The target is a single domain-containing protein from sand flies (Phlebotominae). Its binding site consists of an exposed strand edge, the loops at either end, and an adjoining hydrophobic patch that includes the C-terminal strand.

The target sequence is MSLSGLIIICVSIGFLAQHEAATFIALPNKNPDHPGKCWDSEHNVTWSIGESITVGECIRLTCHEDLSYSGASCSPKSVVVDGFECKDLPMDLSRNYPDCCPKLQCVGEDGQIIVF

The starting design, an 81-residue minibinder, is GISVEEMLDRFERRFEEFRREKERREGREVEAEVERYIEELGGKEYAVLKFRFEGREVIFPATEDTFERIEEKMLRVLRSL

The two are predicted to dock like this:
């Protein structure tokens, strides 16, 4: 067995906490004021079947035909690169998911900057 | 030397080999997103592979000079999944 198995165990603890926010499915929650549409009461939004909207902290909500909906939040990023030091940039909530998600700003040995 | 396109092709092949092996072991389709592109920085071209798998996004930027090391690290990451 590889050393990768031990690494997975340590990362899995942090990964489970992050997975709570990464994706989800919500059962249909009918709003009689907006029949035939998805409704998310936390953000007080309605939207049409087959459409996606961005709400809250860069969360995409997608409406399904049975009026259930799925959500996706930003995934943690890891960059595997030599010669760079990276930091997270804040969300840009003026954009839609996934463009609103935090990016990684990496500064290279020559002071060059690349954003992922 | 290895071209940027060949680096991207090898990165993608490594991920698809991982996906197929994992699907074989688990008997189900593995959901993952893979993106490949070229990023220019300081006159250098980087072959970038990014995958999103199980709520994580992992990014592998490589140049001709770093490709062997980055590919080896990618294989280690994939084996840990």
């Amino acid at each position: 067995m590889s050393l990768s198995g031990l690494i997975i165990i340590c990362v899995s603890i942090g990964f489970l906490a992050q997975h709570e926010a990464a994706t989800f499915i919500a059962l249909p929650n009918k709003n009689p004021d907006h029949p035939g549409k998805c409704w998310d009461s936390e953000h007080n939004v309605t939207w049409s079947i087959g459409e996606s909207i961005t709400v809250g902290e860069c969360i995409r909500l997608t409406c399904h035909e049975d009026l259930s909906y799925s959500g996706a939040s930003c995934s943690p990023k890891s960059v595997v690169v030599d010669g760079f030091e990276c930091k997270d940039l804040p969300m840009d909530l003026s954009r839609n998911y996934p463009d609103c998600c935090p990016k990684l700003q990496c500064v290279g040995e020559d002071g060059q900057i690349i954003v992922f | 030397g290895i071209s940027v396109e060949e680096m991207l092709d090898r990165f993608e092949r490594r991920f698809e080999e991982f996906r197929r092996e994992k699907e074989r072991r688990e008997g189900r389709e593995v959901e993952a997103e893979v993106e490949r592109y070229i990023e220019e920085l300081g006159g250098k071209e980087y072959a970038v592979l990014k995958f999103r798998f199980e709520g994580r996004e992992v990014i592998f930027p490589a140049t001709e000079d770093t490709f062997e090391r980055i590919e080896e690290k990618m294989l280690r990451v994939l084996r840990s999944l």

All structures and outcomes described here are computational predictions, assessed at the interface rather than measured.

In the starting model, binder E57 and I59, in the third strand, form backbone hydrogen bonds with target P76, S78 and V80. Binder L41, Y46 and V48 lie against the patch formed by target F84, Q112, I114 and F116, while R69 and K73 of the binder's second helix form salt bridges with target D82. Each trial modifies the running best, initially this design.

In the I59T variant, the predicted interaction with the target is preserved. Threonine keeps the backbone bonds to target S78 and V80 and the contacts with V79 and F116, while binder V58 and T66 come to rest on target S78 and D82. Its branched, strand-favoring shape probably lets it stand in for isoleucine. The change is not retained.

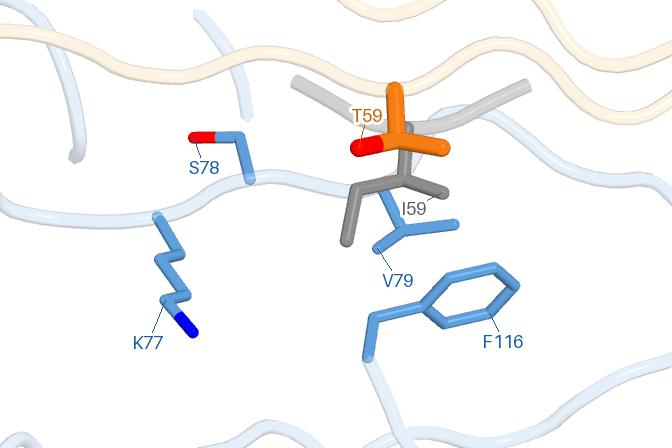
Binder change I59T beside target K77, S78, V79 and F116, with the old side chain gray, the new one orange and target residues blue. Here and below, any dashes link polar atoms that lie close in one sampled model; the discussion ignores those that don't recur across predictions.

For G42A, the predicted outcome is a binder likely tighter than the running best. Glycine in this binder loop only grazes target Q112, whereas alanine sits against it, suggesting that the added methyl group fills a small gap at the rim of the site. G42A is carried forward.

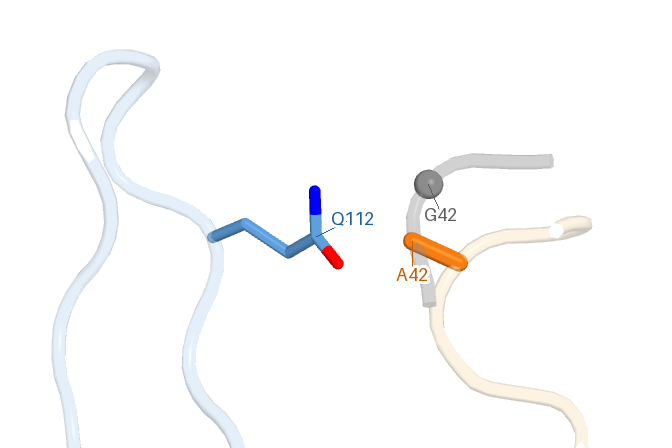
Binder change G42A beside target Q112.

Under P61M, the modelled affinity moves upward. Proline in the binder's third strand contacts target V79, V81 and F116 but has no amide hydrogen to donate. Methionine forms a backbone hydrogen bond with target V80, and its side chain reaches V81, F84 and I114. Binder E39, L41 and T66 also gain contacts with target I114, F84 and D82, respectively. Both the extended strand pairing and the broader packing plausibly contribute, and P61M joins the running best.

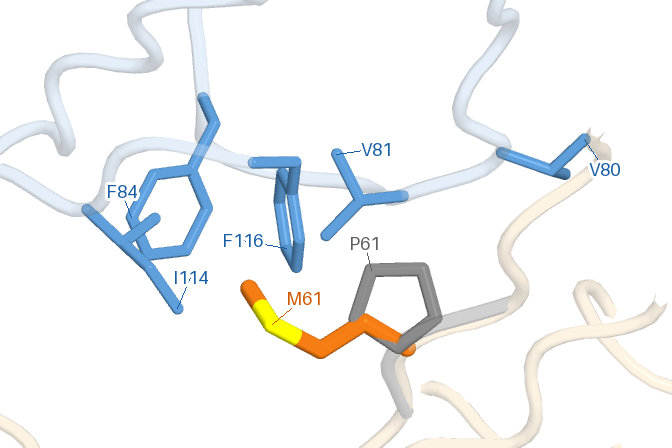
Binder change P61M with target V80, V81, F84, I114 and F116, the old binder superimposed on the new pose.

Predicted binding by the E57K variant trails that of the running best by a wide margin. Glutamate pairs through its backbone with target P76 and S78 and lies alongside K77; with lysine, the binder cannot be placed reliably. A positive charge beside target K77 may unsettle this end of the strand in this particular design, although there are no new contacts to confirm it. The change is discarded.

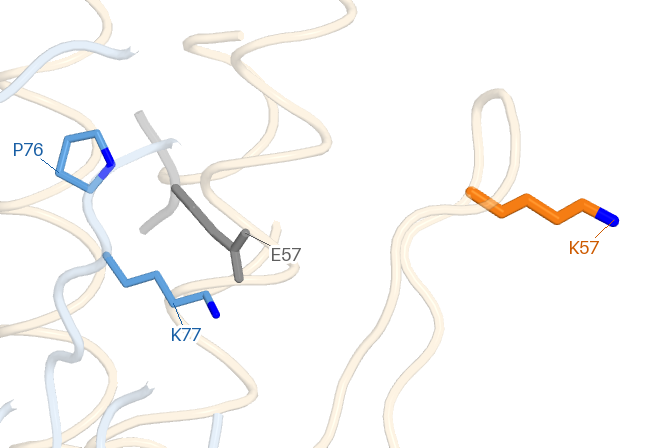
Binder change E57K near target P76 and K77, the variant superimposed on the earlier design's pose.

The next trial concerns V77I, and predicted binding holds. Valine in the binder's second helix has no consistent contact with the target, and the larger isoleucine merely brushes target V80, apparently too lightly to matter. Valine stays.

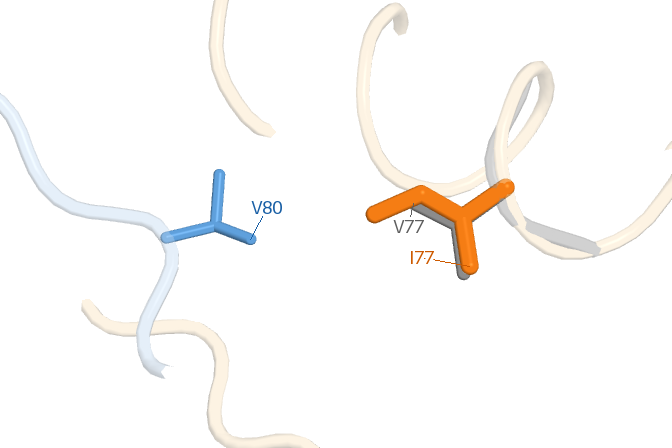
Binder change V77I near target V80, the old binder superimposed on the new pose.

Set against the running best, E54K/E57D/I59L is predicted to bind more weakly. Binder loop residue 54, previously without a stable contact, just reaches target E20, while D57 and L59 keep their predecessors' backbone bonds and partners. Elsewhere, binder A42 and M61 gain contact with target Q112 and V79, but binder E39 loses target I114, and binder L41 and Y46 lose target F84. Poorer coverage of the hydrophobic patch may explain the decline, which cannot be assigned to any one change. None is kept.

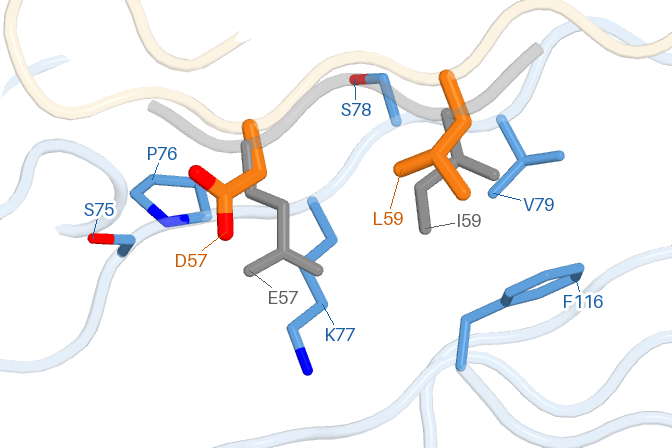
Binder changes I59L and E57D along target S75 to V79 and F116.

In the G55I/F60E/M61V variant, the predicted interaction is greatly weakened. Beforehand, binder loop residue G55 makes a backbone bond to target A21, binder F60 covers target V80, and binder M61 extends into the hydrophobic patch; afterwards, no dependable arrangement emerges. A less flexible loop, a charge against a nonpolar surface and a shorter side chain at 61 could each be responsible. The set is rejected.

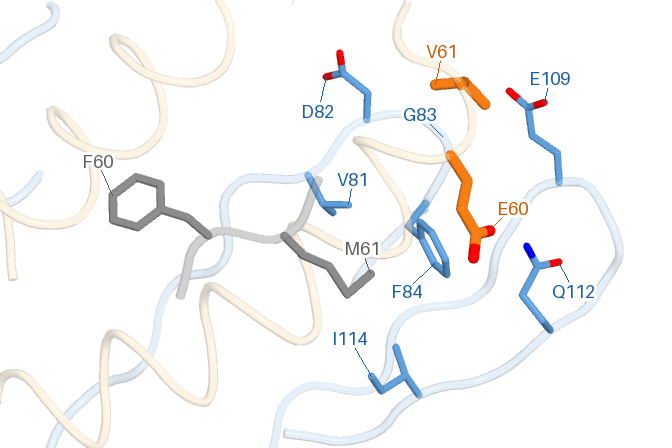
Binder changes M61V and F60E near target V81, D82, F84 and I114, the variant superimposed on the earlier design's pose.

For Y37T/V77I/S80D, the computed outcome is a binder likely on par with the running best. In the binder's first strand, residue 37 gives up a glancing contact with target F116. In its second helix, I77 again skims target V80, and residue 80 has no lasting partner before or after. The binder shifts and its K50 meets target F116, but these peripheral changes bring no net benefit and are dropped.

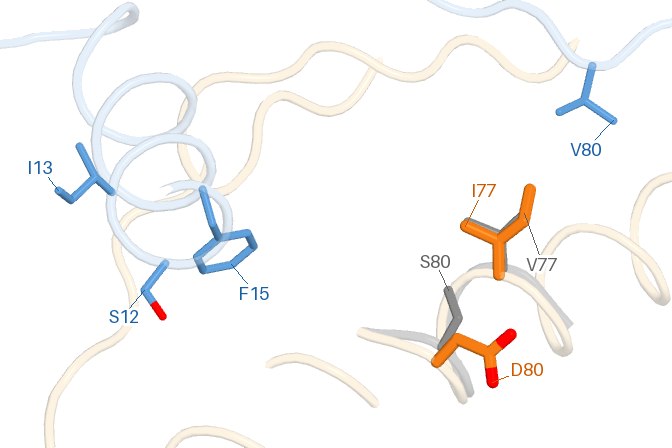
Binder changes S80D and V77I with target S12, I13, F15 and V80.

Under Y37F, the predicted affinity does not move. Either ring makes only marginal contact with target F116, so the tyrosine hydroxyl appears to add little at the interface. The running best keeps Y37.

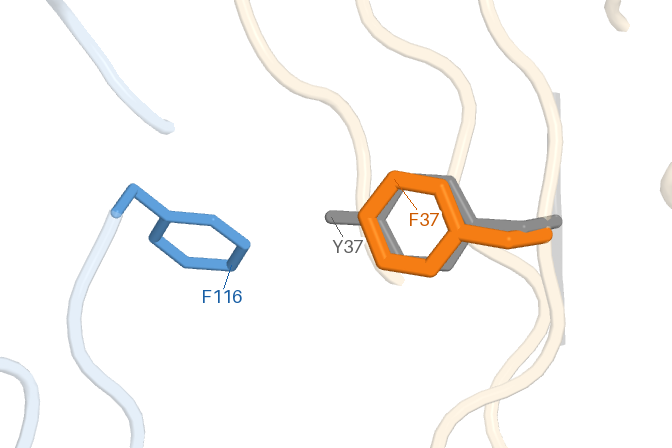
Binder change Y37F beside target F116.

Modelled binding by the R52E/E54N/V58Y variant surpasses that of the running best. Where arginine in the binder's second strand has no regular partner, E52 forms a hydrogen bond with target S75. In the third strand, binder Y58 lies against target S78, which valine scarcely reaches, while residue 54 remains disengaged. Binder R56 now contacts target P76 and hydrogen-bonds to target S78, and binder E57 forms a salt bridge with target K77. This polar end of the site seems better complemented, though the individual contributions are unresolved. All three changes are carried forward.

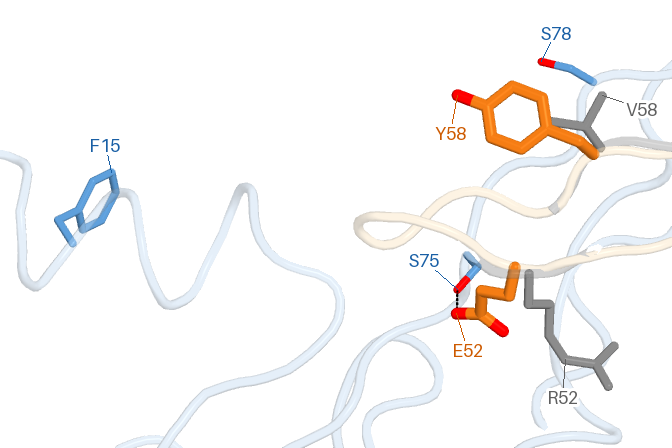
Binder changes R52E and V58Y with target F15, S75 and S78.

When the changes are Y46V/E57P/I59V, predicted binding worsens sharply. In the running best, binder Y46 touches target F84, while binder E57 and I59 pair with the target strand; the variant yields no trustworthy complex. Proline removes a backbone hydrogen-bond donor and suits strand pairing poorly, making it a reasonable suspect, but the two smaller hydrophobic side chains may also contribute. None is adopted.

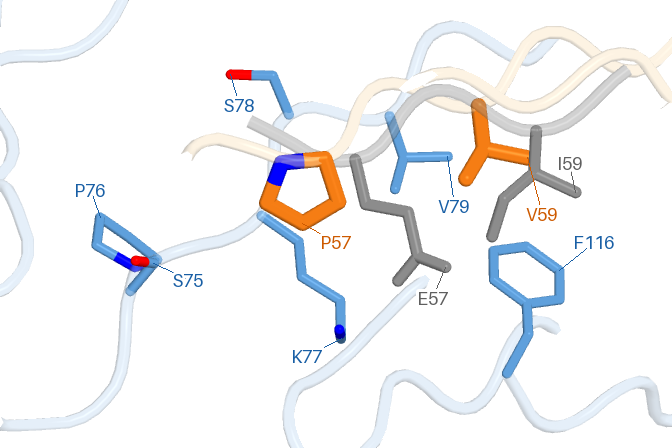
Binder changes I59V and E57P with target S75 to V79 and F116.

Compared with the present running best, E57K is predicted to bind about equally well. The salt bridge to target K77 disappears, yet lysine still lies against that residue and keeps the backbone bonds to target P76 and S78, and binder K50 gains contact with target F116. The contrast with the earlier E57K trial suggests that the contacts accompanying R52E/E54N/V58Y secure this end of the strand enough to tolerate the charge reversal. Glutamate is retained.

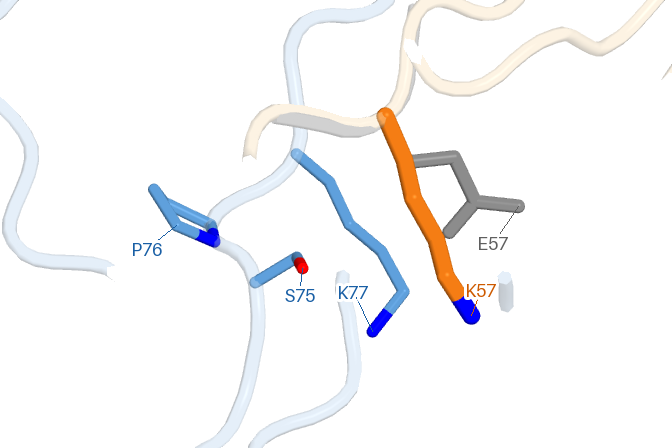
Binder change E57K beside target S75, P76 and K77.

In the A32V variant, the computed interaction is preserved. Neither residue at this binder loop position engages the target consistently, so the extra bulk presumably has nothing to act on. The change is set aside.

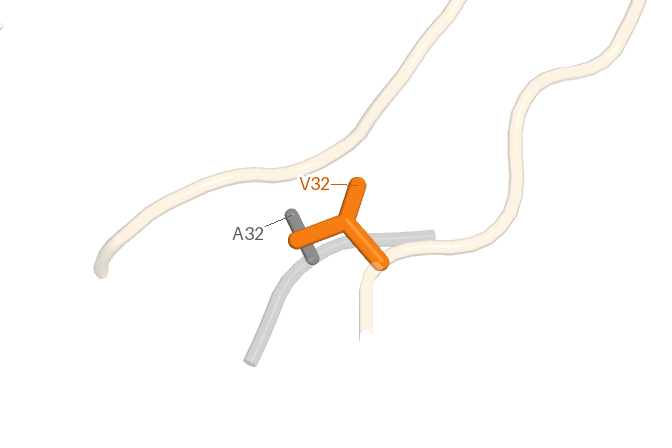
Binder change A32V, with no target residue close enough to be drawn.

For V48I/Y58N/I59M, the prediction is a binder likely looser than the running best. Binder residue 48, in the second strand, loses its faint contact with target F116, and binder N58 hardly reaches target S78. Binder M59 keeps the backbone bonds and the contacts with target V79 and F116, but not K77. Binder M61 also trades target F84 and I114 for F116, and binder E39 leaves target I114. Thinner packing at both ends of the site is a plausible cause, with no single change isolated. The running best stands.

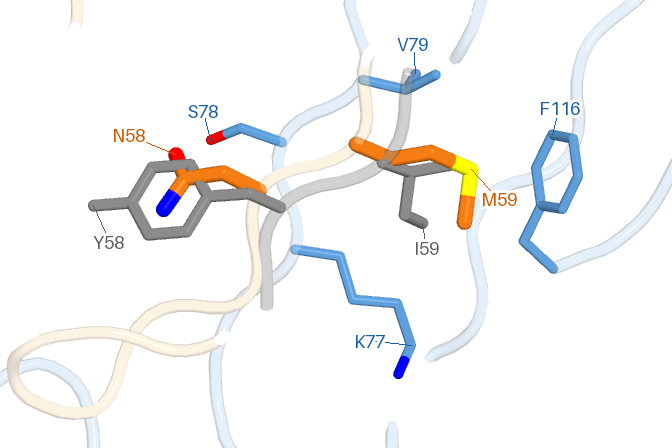
Binder changes I59M and Y58N with target K77, S78, V79 and F116.

Under M61I, the expected affinity stays level. Isoleucine keeps the backbone bond to target V80 and the contact with V81, but meets target V79 and F116 in place of F84 and I114. The patch therefore seems to accept more than one arrangement of nonpolar contacts. Methionine remains.

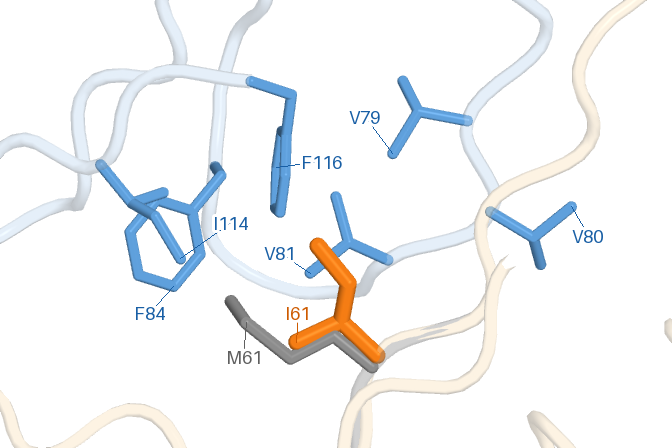
Binder change M61I among target V79, V80, V81, F84, I114 and F116.

Predicted binding by the E5R/D9E/M61L variant resembles that of the running best. Positions 5 and 9, in the binder's first helix, make no sustained contact in either design. Leucine preserves the bond to target V80 and the contacts with V81 and I114, exchanging target F84 for F116, again consistent with tolerance for sizeable aliphatic side chains. These changes are not kept.

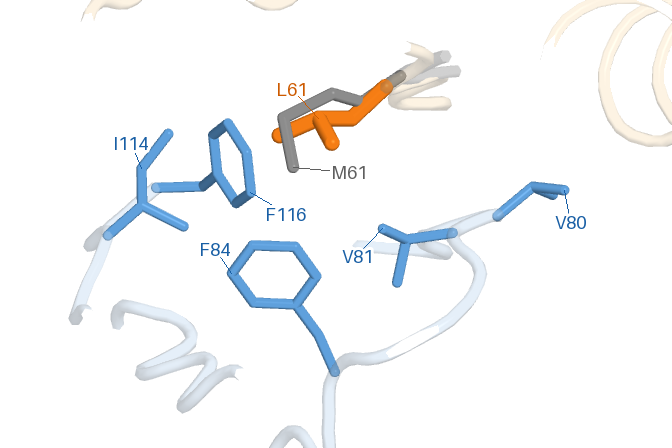
Binder change M61L among target V80, V81, F84, I114 and F116.

With M61R as the change, predicted binding worsens greatly. Arginine still bonds to the backbone of target V80 and touches V81 and F116, but not F84 or I114. Since isoleucine misses those residues without penalty, the more telling difference may lie nearby: binder E39 loses target I114, and binder L41 and Y46 lose target F84. A charged group that is costly to bury probably disturbs the surrounding packing. The change is rejected.

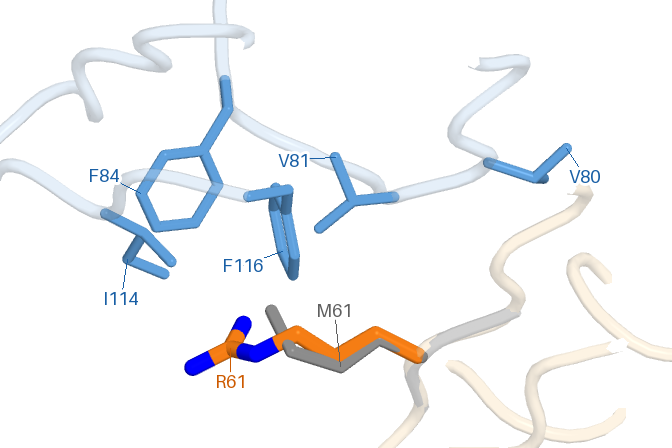
Binder change M61R with target V80, V81, F84, I114 and F116, the old binder superimposed on the new pose.

The best design overall carries G42A/R52E/E54N/V58Y/P61M and is predicted to bind far better than the starting design.

Its sequence is GISVEEMLDRFERRFEEFRREKERREGREVEAEVERYIEELAGKEYAVLKFEFNGREYIFMATEDTFERIEEKMLRVLRSL

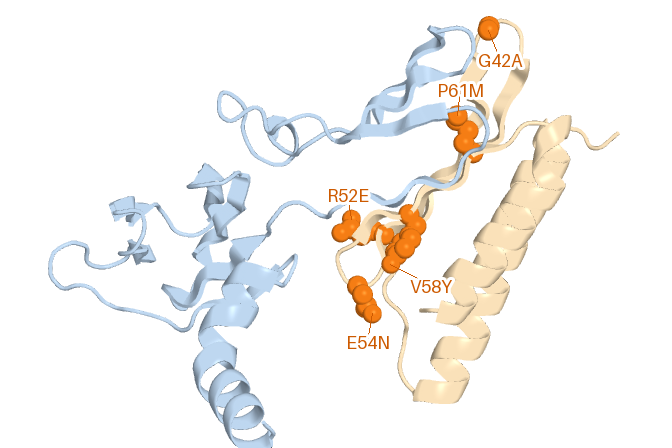
The whole final complex, with the target pale blue, the binder pale orange and side chains that differ from the start as orange spheres.

The predictions favor a binder whose strand pairs with target P76, S78 and V80 through the backbone of positions 57, 59 and 61, with proline avoided at these pairing positions. Binder position 61 is best filled by a sizeable nonpolar residue, methionine, isoleucine or leucine, and arginine there is strongly disfavored. Position 59 accepts the beta-branched isoleucine or threonine; leucine, methionine and valine appear there only in unsuccessful combinations, so their own effects are unknown. Alanine is preferred to glycine at binder position 42, although its contact with target Q112 does not persist in every model.

At the polar end of the site, the models favor binder E52, N54 and Y58 as a set, placing a hydrogen-bond acceptor by target S75 and an aromatic ring by target S78. Glutamate is the safer choice opposite target K77, as lysine is tolerated only with that set present. At the other end, the favored design keeps hydrophobic binder F60 and I70 against target V80, and basic R69 and K73 beside target D82, though none of these is tested alone. Changes that draw binder E39, L41 and Y46 away from target F84 and I114 accompany weaker predicted binding and are best avoided.